# Mutating a nanobody against a Planifilum DUF4878 protein

The target is a DUF4878 domain-containing protein from Planifilum, possibly just one domain of it, and the binder is a 120-residue nanobody.

Target sequence: MRNPWSAVWLILTAVFLWTGCKSNDLSDAEQAAVQFYKAVWVQGDLERAAAMLQDQKKAEDLRWRVEETRKIRPSNSAIFITESPQDPHIQPGLKTYLIYREADKKDYMVKVRNVGGKWRVISFKQSYSLKRGGYNSFETYERLSYEHPHTDWKKIENP

Starting nanobody: EVQLVESGGGLVQAGGSLRLSCAASGFTITNSLTYWYRQAPGKEREWVAAIDKDGDTAYADSVKGRFTISRDNSKNTVYLQMNSLKPEDTAVYYCNVQEILSDTEPDSYWGQGTQVTVSS

Backbone model:
């Protein structure tokens, strides 16, 4: 008894396994920061990025960043993420993430707040200092490597 | 009037050198972060080098040791010295200058690009 549809089912299951997403070992807060980073500084997707903001008035601060991303058209290359060691949590549900894009050595900061069980973006920056940081600047990857050599960075190959 | 003008591109044989200039007018480059990017036909724009206001530099791995970025504040100009050129360096080269006025709202300027062609 040969059933040609049995081979079709095996092929479909194999394709399904190949297209399945691997589980990321990211917290919901980390995922929110990564998705915001991707929307702003990889995809140039203003609507997606604005939807993640706690304060919609900050959407205008996104427009020029998205326009720059669209001019650059960066690849979705590997990043490193860590929670900032110099921004201690005063309130539960507030986290500051530092993101380093290895391919062009760019540094980003995304601050998220838990609001009703959902992580919203409340602040975001990109570094204009390659190594040292500065007054009112967040910590760069290179600065943290020197000052906090035991910082636990998570690498994300395909954010 | 604000302008950013790249120059110094051209045709060169492999192993040769070129020096690109990115000259600013209408603003001062001293307190800025400057990027060089390049884009070959059919490829995504790729970062090449950067120099910040403190004079710290960074380079893409593909050009490290061959390219040198520098700034001359008296001429309001950033340079990209390109040595040991390869056919793979063939691209339009763009400078982007980000004048830092606040933590969140830099003025960003782009040049129109200069063509570099490296023949084998």
């Amino acid at each position: 008894m040969r059933n040609p549809w049995s081979a079709v089912w095996l092929i479909l299951t194999a394709v399904f396994l190949w297209t399945g997403c691997k589980s990321n070992d990211l917290s919901d807060a980390e995922q929110a920061a990564v998705q915001f980073y991707k929307a702003v500084w990889v995809q140039g997707d203003l609507e997606r990025a604005a939807a993640m903001l706690q304060d919609q008035k900050k959407a205008e601060d996104l427009r020029w960043r998205v326009e720059e991303t669209r001019k650059i058209r960066p690849s979705n290359s590997a990043i490193f993420i860590t929670e900032s060691p110099q921004d201690p949590h005063i309130q539960p549900g507030l986290k500051t993430y530092l993101i380093y894009r290895e391919a062009d050595k760019k540094d980003y900061m995304v601050k998220v707040r838990n609001v009703g069980g959902k992580w919203r973006v409340i602040s975001f920056k990109q570094s204009y200092s390659l190594k040292r940081g500065g007054y009112n600047s967040f910590e760069t990857y290179e600065r943290l490597s020197y000052e906090h050599p035991h910082t636990d960075w998570k690498k994300i190959e395909n954010p | 009037e604000v302008q950013l003008v790249e120059s110094g591109g051209g045709l060169v044989q492999a192993g040769g050198s070129l020096r690109l200039s990115c000259a600013a007018s209408g603003f001062t480059i001293t307190n800025s972060l400057t990027y060089w990017y390049r884009q070959a036909p059919g490829k995504e724009r790729e970062w090449v080098a950067a120099i910040d206001k403190d004079g710290d530099t960074a380079y893409a791995d593909s050009v490290k040791g061959r390219f040198t970025i520098s700034r001359d504040n008296s001429k309001n100009t950033v340079y990209l010295q390109m040595n040991s050129l390869k056919p793979e360096d063939t691209a339009v080269y763009y400078c982007n200058v980000q004048e830092i006025l606040s933590d969140t709202e830099p003025d960003s300027y782009w040049g129109q690009g200069t063509q570099v062609t490296v023949s084998s």

Residues are numbered sequentially along each chain, not by an antibody scheme. All structures and binding effects described here are computed, and none has been measured.

The starting design covers several neighboring surfaces. Along the target's 128–132 loop, the binder's Leu33, Ala50 and Asp52 gather around target Leu130, while binder Asp54 and Asp56 meet target Arg132. On the helical side, the binder's Tyr37, Arg45 and Trp110 lie against target Ile72, and CDR3 reaches target Trp64 and Glu68. The binder's Tyr35, Tyr37 and Trp47 cover target residues 104–106.

Each trial mutates the best design so far, called the reference, and is compared with it.

## Trial 1: Y35F and D54V

With Y35F and D54V, predicted affinity falls sharply. In the reference, binder Tyr35 in CDR1 rests on target Lys106, and binder Asp54 in CDR2 lies against target Arg132. The mutations remove a hydroxyl and a negative charge beside these basic residues, which may make their burial less favorable. The variant has no reliable pose, and either mutation could be responsible.

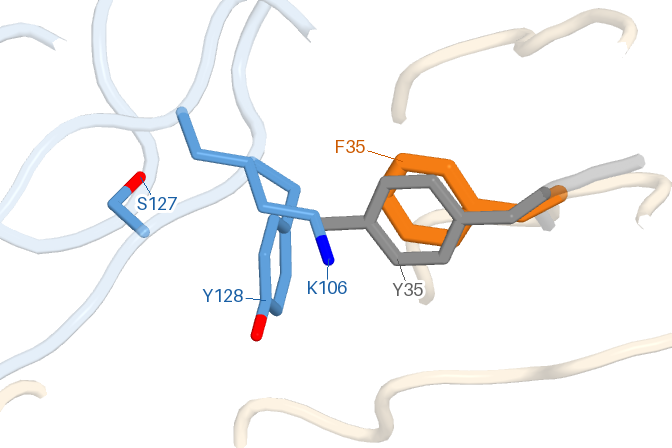
Y35F is shown with target Lys106, Ser127 and Tyr128, with the old side chain gray, the new one orange and target residues blue. Dashes in these pictures mark polar contacts in a single prediction; the discussion ignores those that don't recur across predictions.

## Trial 2: L33K and E105G

The L33K and E105G variant is expected to be a much weaker binder. Binder Leu33 in CDR1 packs against target Tyr128 and Leu130, a hydrophobic setting that probably suits lysine poorly. Glycine at binder position 105 removes a negative charge near target Asp61, but may also loosen CDR3. No dependable placement emerges to test either idea.

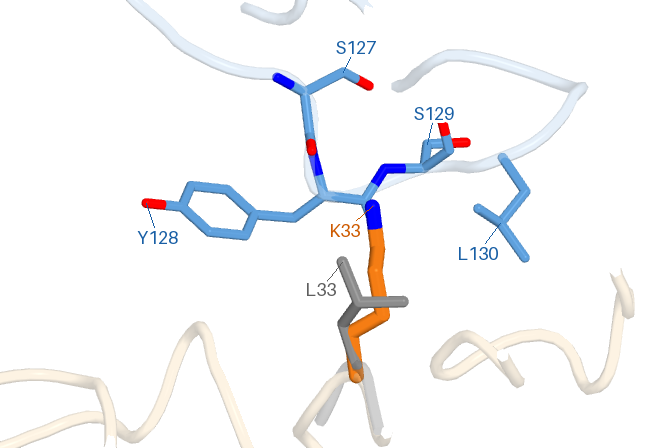
L33K is overlaid on the reference pose beside target Tyr128, Ser129 and Leu130.

## Trial 3: A50V and A58I

Combining A50V and A58I is predicted to be strongly deleterious. Both sites are in CDR2: binder Ala50 sits against target Leu130, and binder Ala58 grazes target Lys105 and Leu130. Larger, branched side chains may crowd this region, although the variant's position is too uncertain to show a clash.

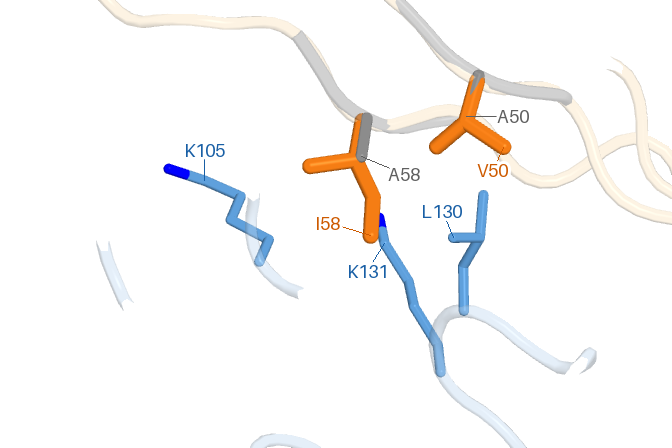
A50V and A58I are overlaid on the reference pose near target Lys105, Leu130 and Lys131.

## Trial 4: D52Q and D54T

D52Q with D54T is far inferior by the score. Binder Asp52 in CDR2 packs on target Leu130 and hydrogen-bonds to its backbone, a geometry that the longer glutamine may not reproduce. Threonine at binder position 54 also removes a charge beside target Arg132. The complex cannot be modelled with confidence, so both explanations remain tentative.

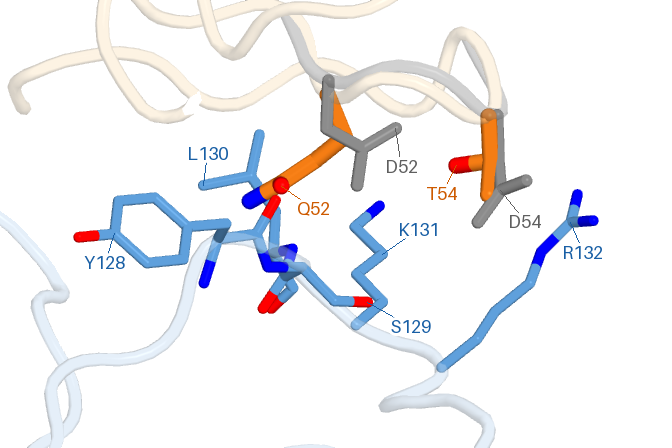
D52Q and D54T are overlaid on the reference pose along target Tyr128 to Arg132.

## Trial 5: D54N and D56S

Together, D54N and D56S are expected to hurt binding badly. Binder Asp56 in CDR2 lies along target Lys131 and forms a salt bridge with target Arg132, which binder Asp54 also touches. The replacements are polar but neutral, and no convincing pose is found. This suggests that the basic patch prefers negative charge to polarity alone.

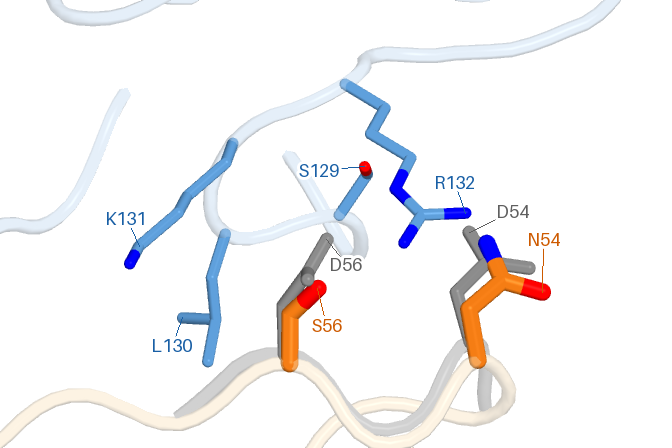
D54N and D56S are overlaid on the reference pose near target Leu130, Lys131 and Arg132.

## Trial 6: E105L and P106V

Predicted affinity rises with E105L and P106V in CDR3. Binder Glu105 sat near the like-charged target Asp61, whereas leucine packs on target Trp64. Binder Pro106 lay against target Trp64 and Tyr128, while valine holds no consistent contact. Trading repulsion for hydrophobic packing plausibly outweighs that loss, though the mutations are not tested separately. Both carry into the new reference.

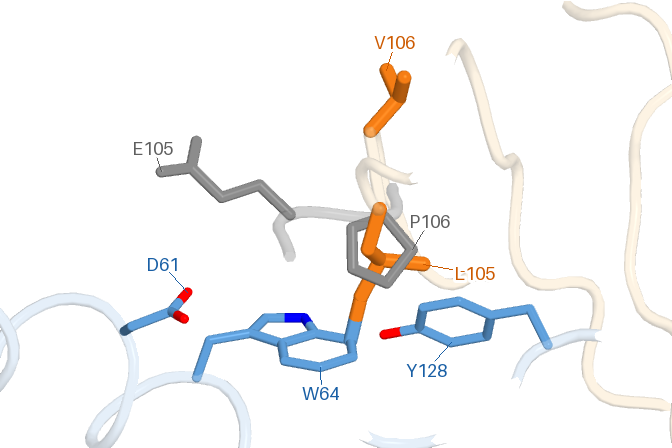
E105L and P106V are shown with target Asp61, Trp64 and Tyr128.

## Trial 7: L33I

L33I is predicted to be strongly beneficial. Like leucine, isoleucine at this CDR1 position packs on target Tyr128 and Leu130, and binder Ala58 now settles against Leu130 too. Branching closer to the backbone may seat the nanobody better, but such similar contacts do not fully explain so large a gain. The mutation joins the reference.

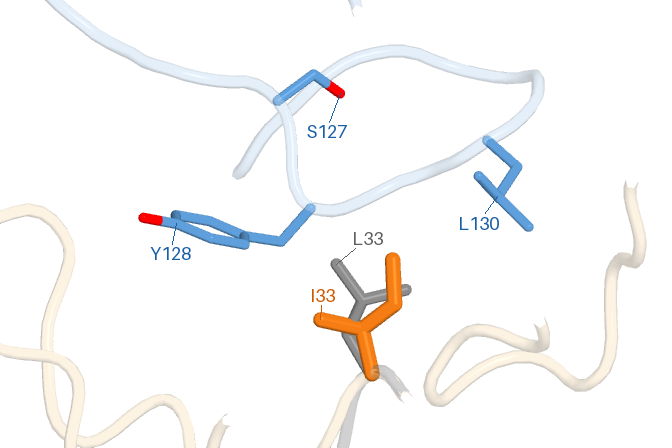
L33I is shown with target Ser127, Tyr128 and Leu130.

## Trial 8: D103S and S108G

The pair D103S and S108G makes predicted affinity drop steeply. In the current reference, binder Asp103 only brushes target Arg65, Lys125 and Asn136, while binder Ser108 touches and hydrogen-bonds to target Glu68. Glycine lacks serine's hydroxyl and adds flexibility to CDR3, making it a plausible cause. Without a trustworthy pose or separate variants, D103S cannot be excluded.

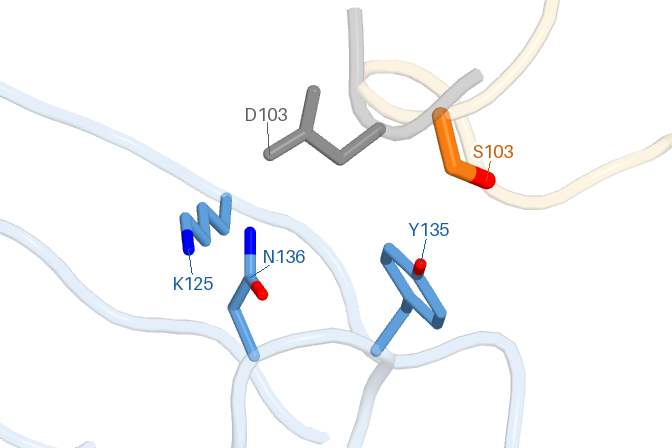
D103S is overlaid on the reference pose near target Lys125, Tyr135 and Asn136.

## Trial 9: S108T

S108T is expected to give a weaker binder. Threonine retains a hydroxyl, yet it loses serine's hydrogen bond and scarcely reaches target Glu68. Binder Trp110 also loses its hydrogen bond to Glu68, and binder Asp52 leaves target Ser129. A hydrogen bond from binder Glu44 to target Ser75 appears but apparently does not compensate. The added methyl may disturb the geometry around Glu68, so serine stays.

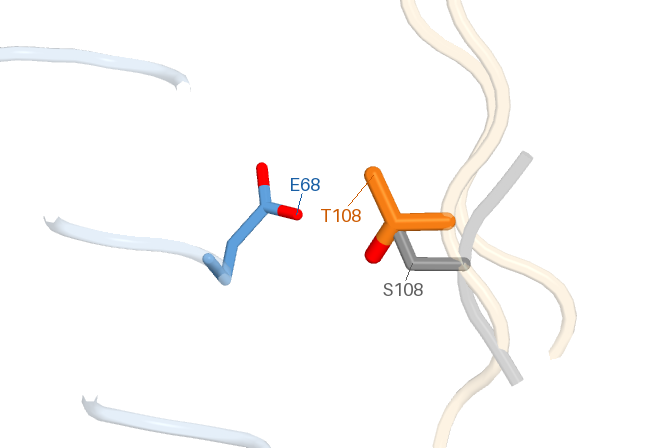
S108T is shown with target Glu68.

## Trial 10: A50S and D107P

A50S and D107P together are superior by the score. Serine at binder position 50 is still small and keeps alanine's packing on target Leu130. In CDR3, binder Asp107 had no stable partner, whereas proline lies against target Trp64.

The surroundings shift as well. Binder Tyr35 gains a hydrogen bond to target Gln126, binder Trp47 reaches target Ala103, and binder Lys53 meets target Tyr128. Contacts disappear between binder Ile33 and target Tyr128, binder Asp52 and target Ser129, and binder Val106 and target Trp64, which it had come to touch. The gain cannot be assigned to either mutation, and both enter the reference.

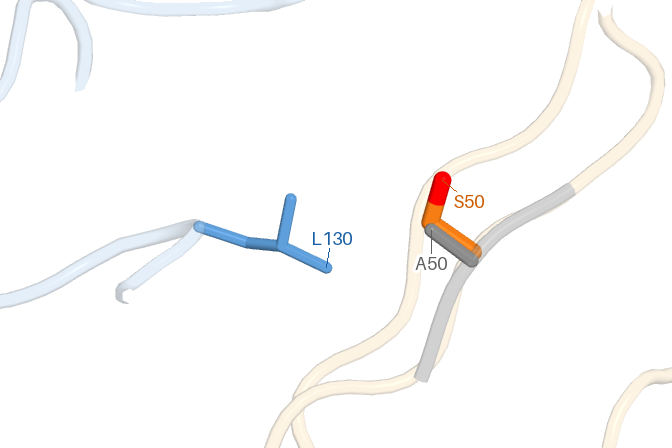
A50S is shown with target Leu130.

## Trial 11: D56F and Y59F

Introducing D56F and Y59F in CDR2 is predicted to be deleterious. Phenylalanine at binder position 56 still packs on target Lys131 but cannot form the salt bridge with target Arg132. Binder residue 59 only skims target Lys105 before and after, so the lost charge pair is the likelier cause.

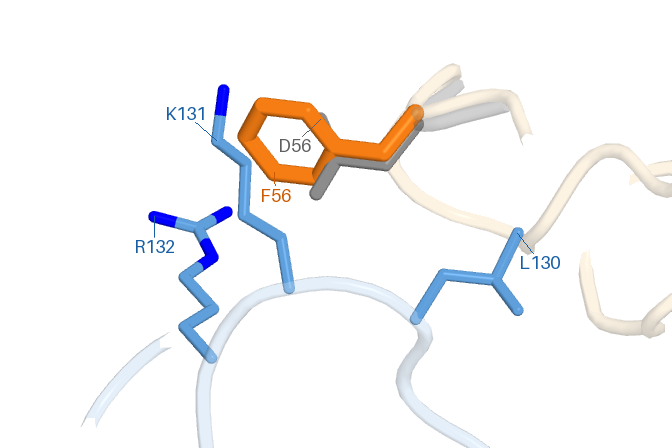
D56F is shown with target Leu130, Lys131 and Arg132.

## Trial 12: Q98H and D103N

Q98H with D103N is predicted to be roughly neutral. In CDR3, binder Gln98 hardly touches target Trp64, while histidine packs on it and hydrogen-bonds to target Glu68. Binder Asp103 by now packs on and hydrogen-bonds to target Tyr128, and asparagine does the same. The added contacts bring no net gain, for reasons the model does not show, and neither mutation is kept.

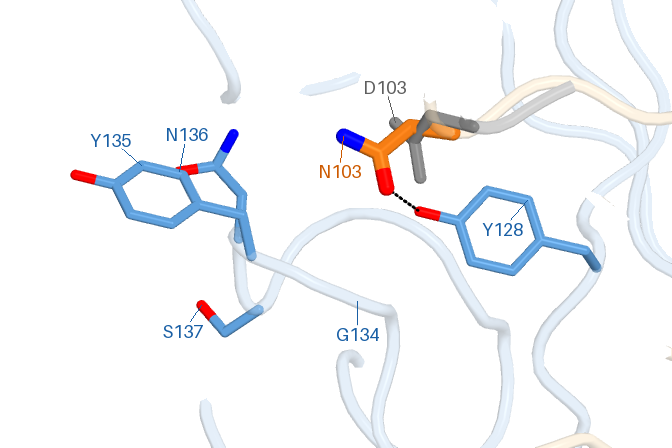
D103N is shown with target Tyr128, Tyr135 and Asn136.

## Trial 13: P107G

P107G leaves predicted affinity about unchanged. Glycine gives up most of proline's contact with target Trp64. Meanwhile, binder Ile33 regains target Tyr128, binder Asp52 regains target Ser129, and binder Leu105 makes a backbone hydrogen bond with target Arg65. These gains may offset the loss, suggesting that proline is not essential here. The reference retains it.

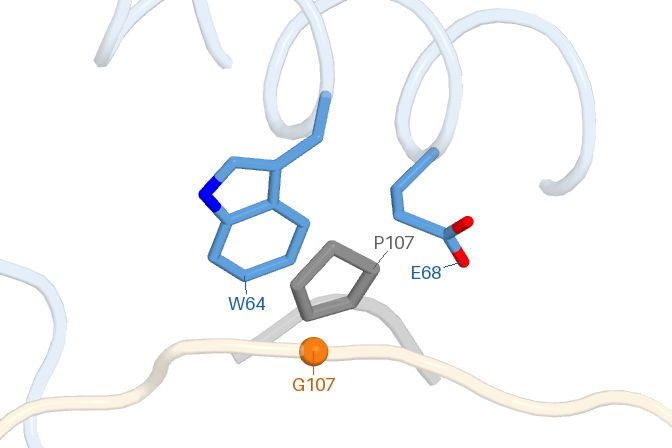
P107G is shown with target Trp64 and Glu68.

## Trial 14: D56L

D56L is expected to hurt binding severely. Leucine preserves the packing on target Lys131 but loses the salt bridge to target Arg132. As a lone mutation, it gives the clearest evidence that binder Asp56 matters, probably through its charge.

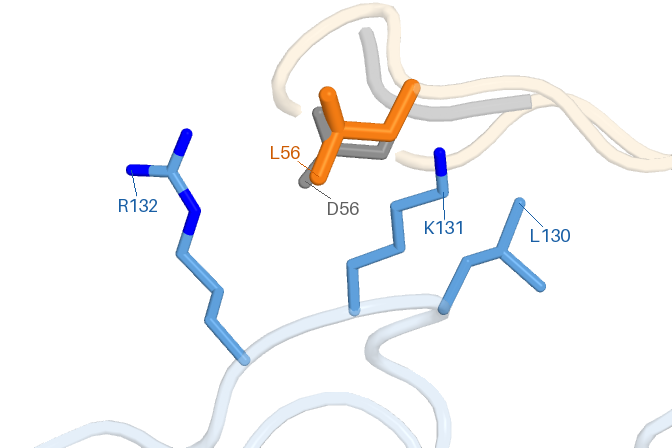
D56L is shown with target Leu130, Lys131 and Arg132.

## Trial 15: D56Y and S108I

A much weaker binder is expected from D56Y and S108I. Tyrosine at binder position 56 covers target Leu130 and Lys131 but forfeits the salt bridge. Isoleucine at binder position 108 packs on target Trp64 and Glu68 but drops the hydrogen bond to Glu68.

Binder Ile33 and Val106 pick up target Tyr128, while binder Lys53 loses that contact and binder Asp103 loses its hydrogen bond there. The bond from binder Tyr35 to target Gln126 also goes. Extra packing seems a poor substitute for these polar interactions, and the reference stands.

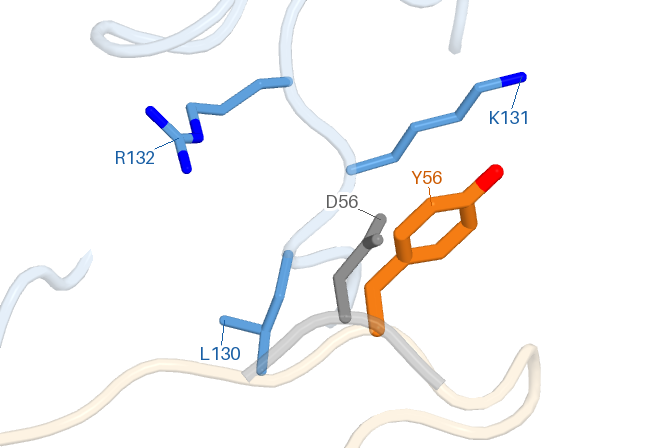
D56Y is shown with target Leu130, Lys131 and Arg132.

## The final design

The best design comes from trial 10 and carries L33I, A50S, E105L, P106V and D107P. It is predicted to bind far better than the start, with a confidently modelled interface. Binder Leu105 now rests on target Gln126 and Tyr128, while binder Pro107 covers target Trp64.

Final nanobody: EVQLVESGGGLVQAGGSLRLSCAASGFTITNSITYWYRQAPGKEREWVASIDKDGDTAYADSVKGRFTISRDNSKNTVYLQMNSLKPEDTAVYYCNVQEILSDTLVPSYWGQGTQVTVSS

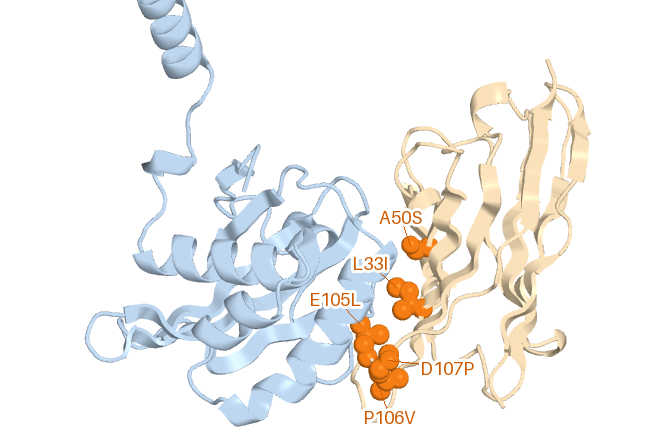
The final complex shows the target in pale blue, the binder in pale orange and side chains that differ from the start as orange spheres.

## What this target wants from a binder

Around target Leu130, the predictions favor a close fit: isoleucine at binder position 33, a small residue at 50, and Asp52 bonding to the target backbone. Beside target Lys131 and Arg132 they favor acidic residues, most clearly binder Asp56. Binder Asp54 is worth keeping too, though it is never changed alone.

In CDR3, they favor nonpolar residues at 105–107 near target Trp64 and Tyr128, with glycine tolerated at 107. Binder position 103 appears to accept aspartate or asparagine for its bond to target Tyr128, while 108 prefers serine facing target Glu68. The binder's Tyr35, Tyr37, Trp47 and Trp110 provide aromatic contacts across target residues 103–106, Lys71 and Ile72, although their individual contributions are untested.

The predictions argue against replacing the binder's Asp56 salt bridge or Ser108 hydrogen bond with hydrophobic bulk. More tentatively, they discourage lysine at binder position 33, enlarging positions 50 and 58 together, and placing an acid near target Asp61.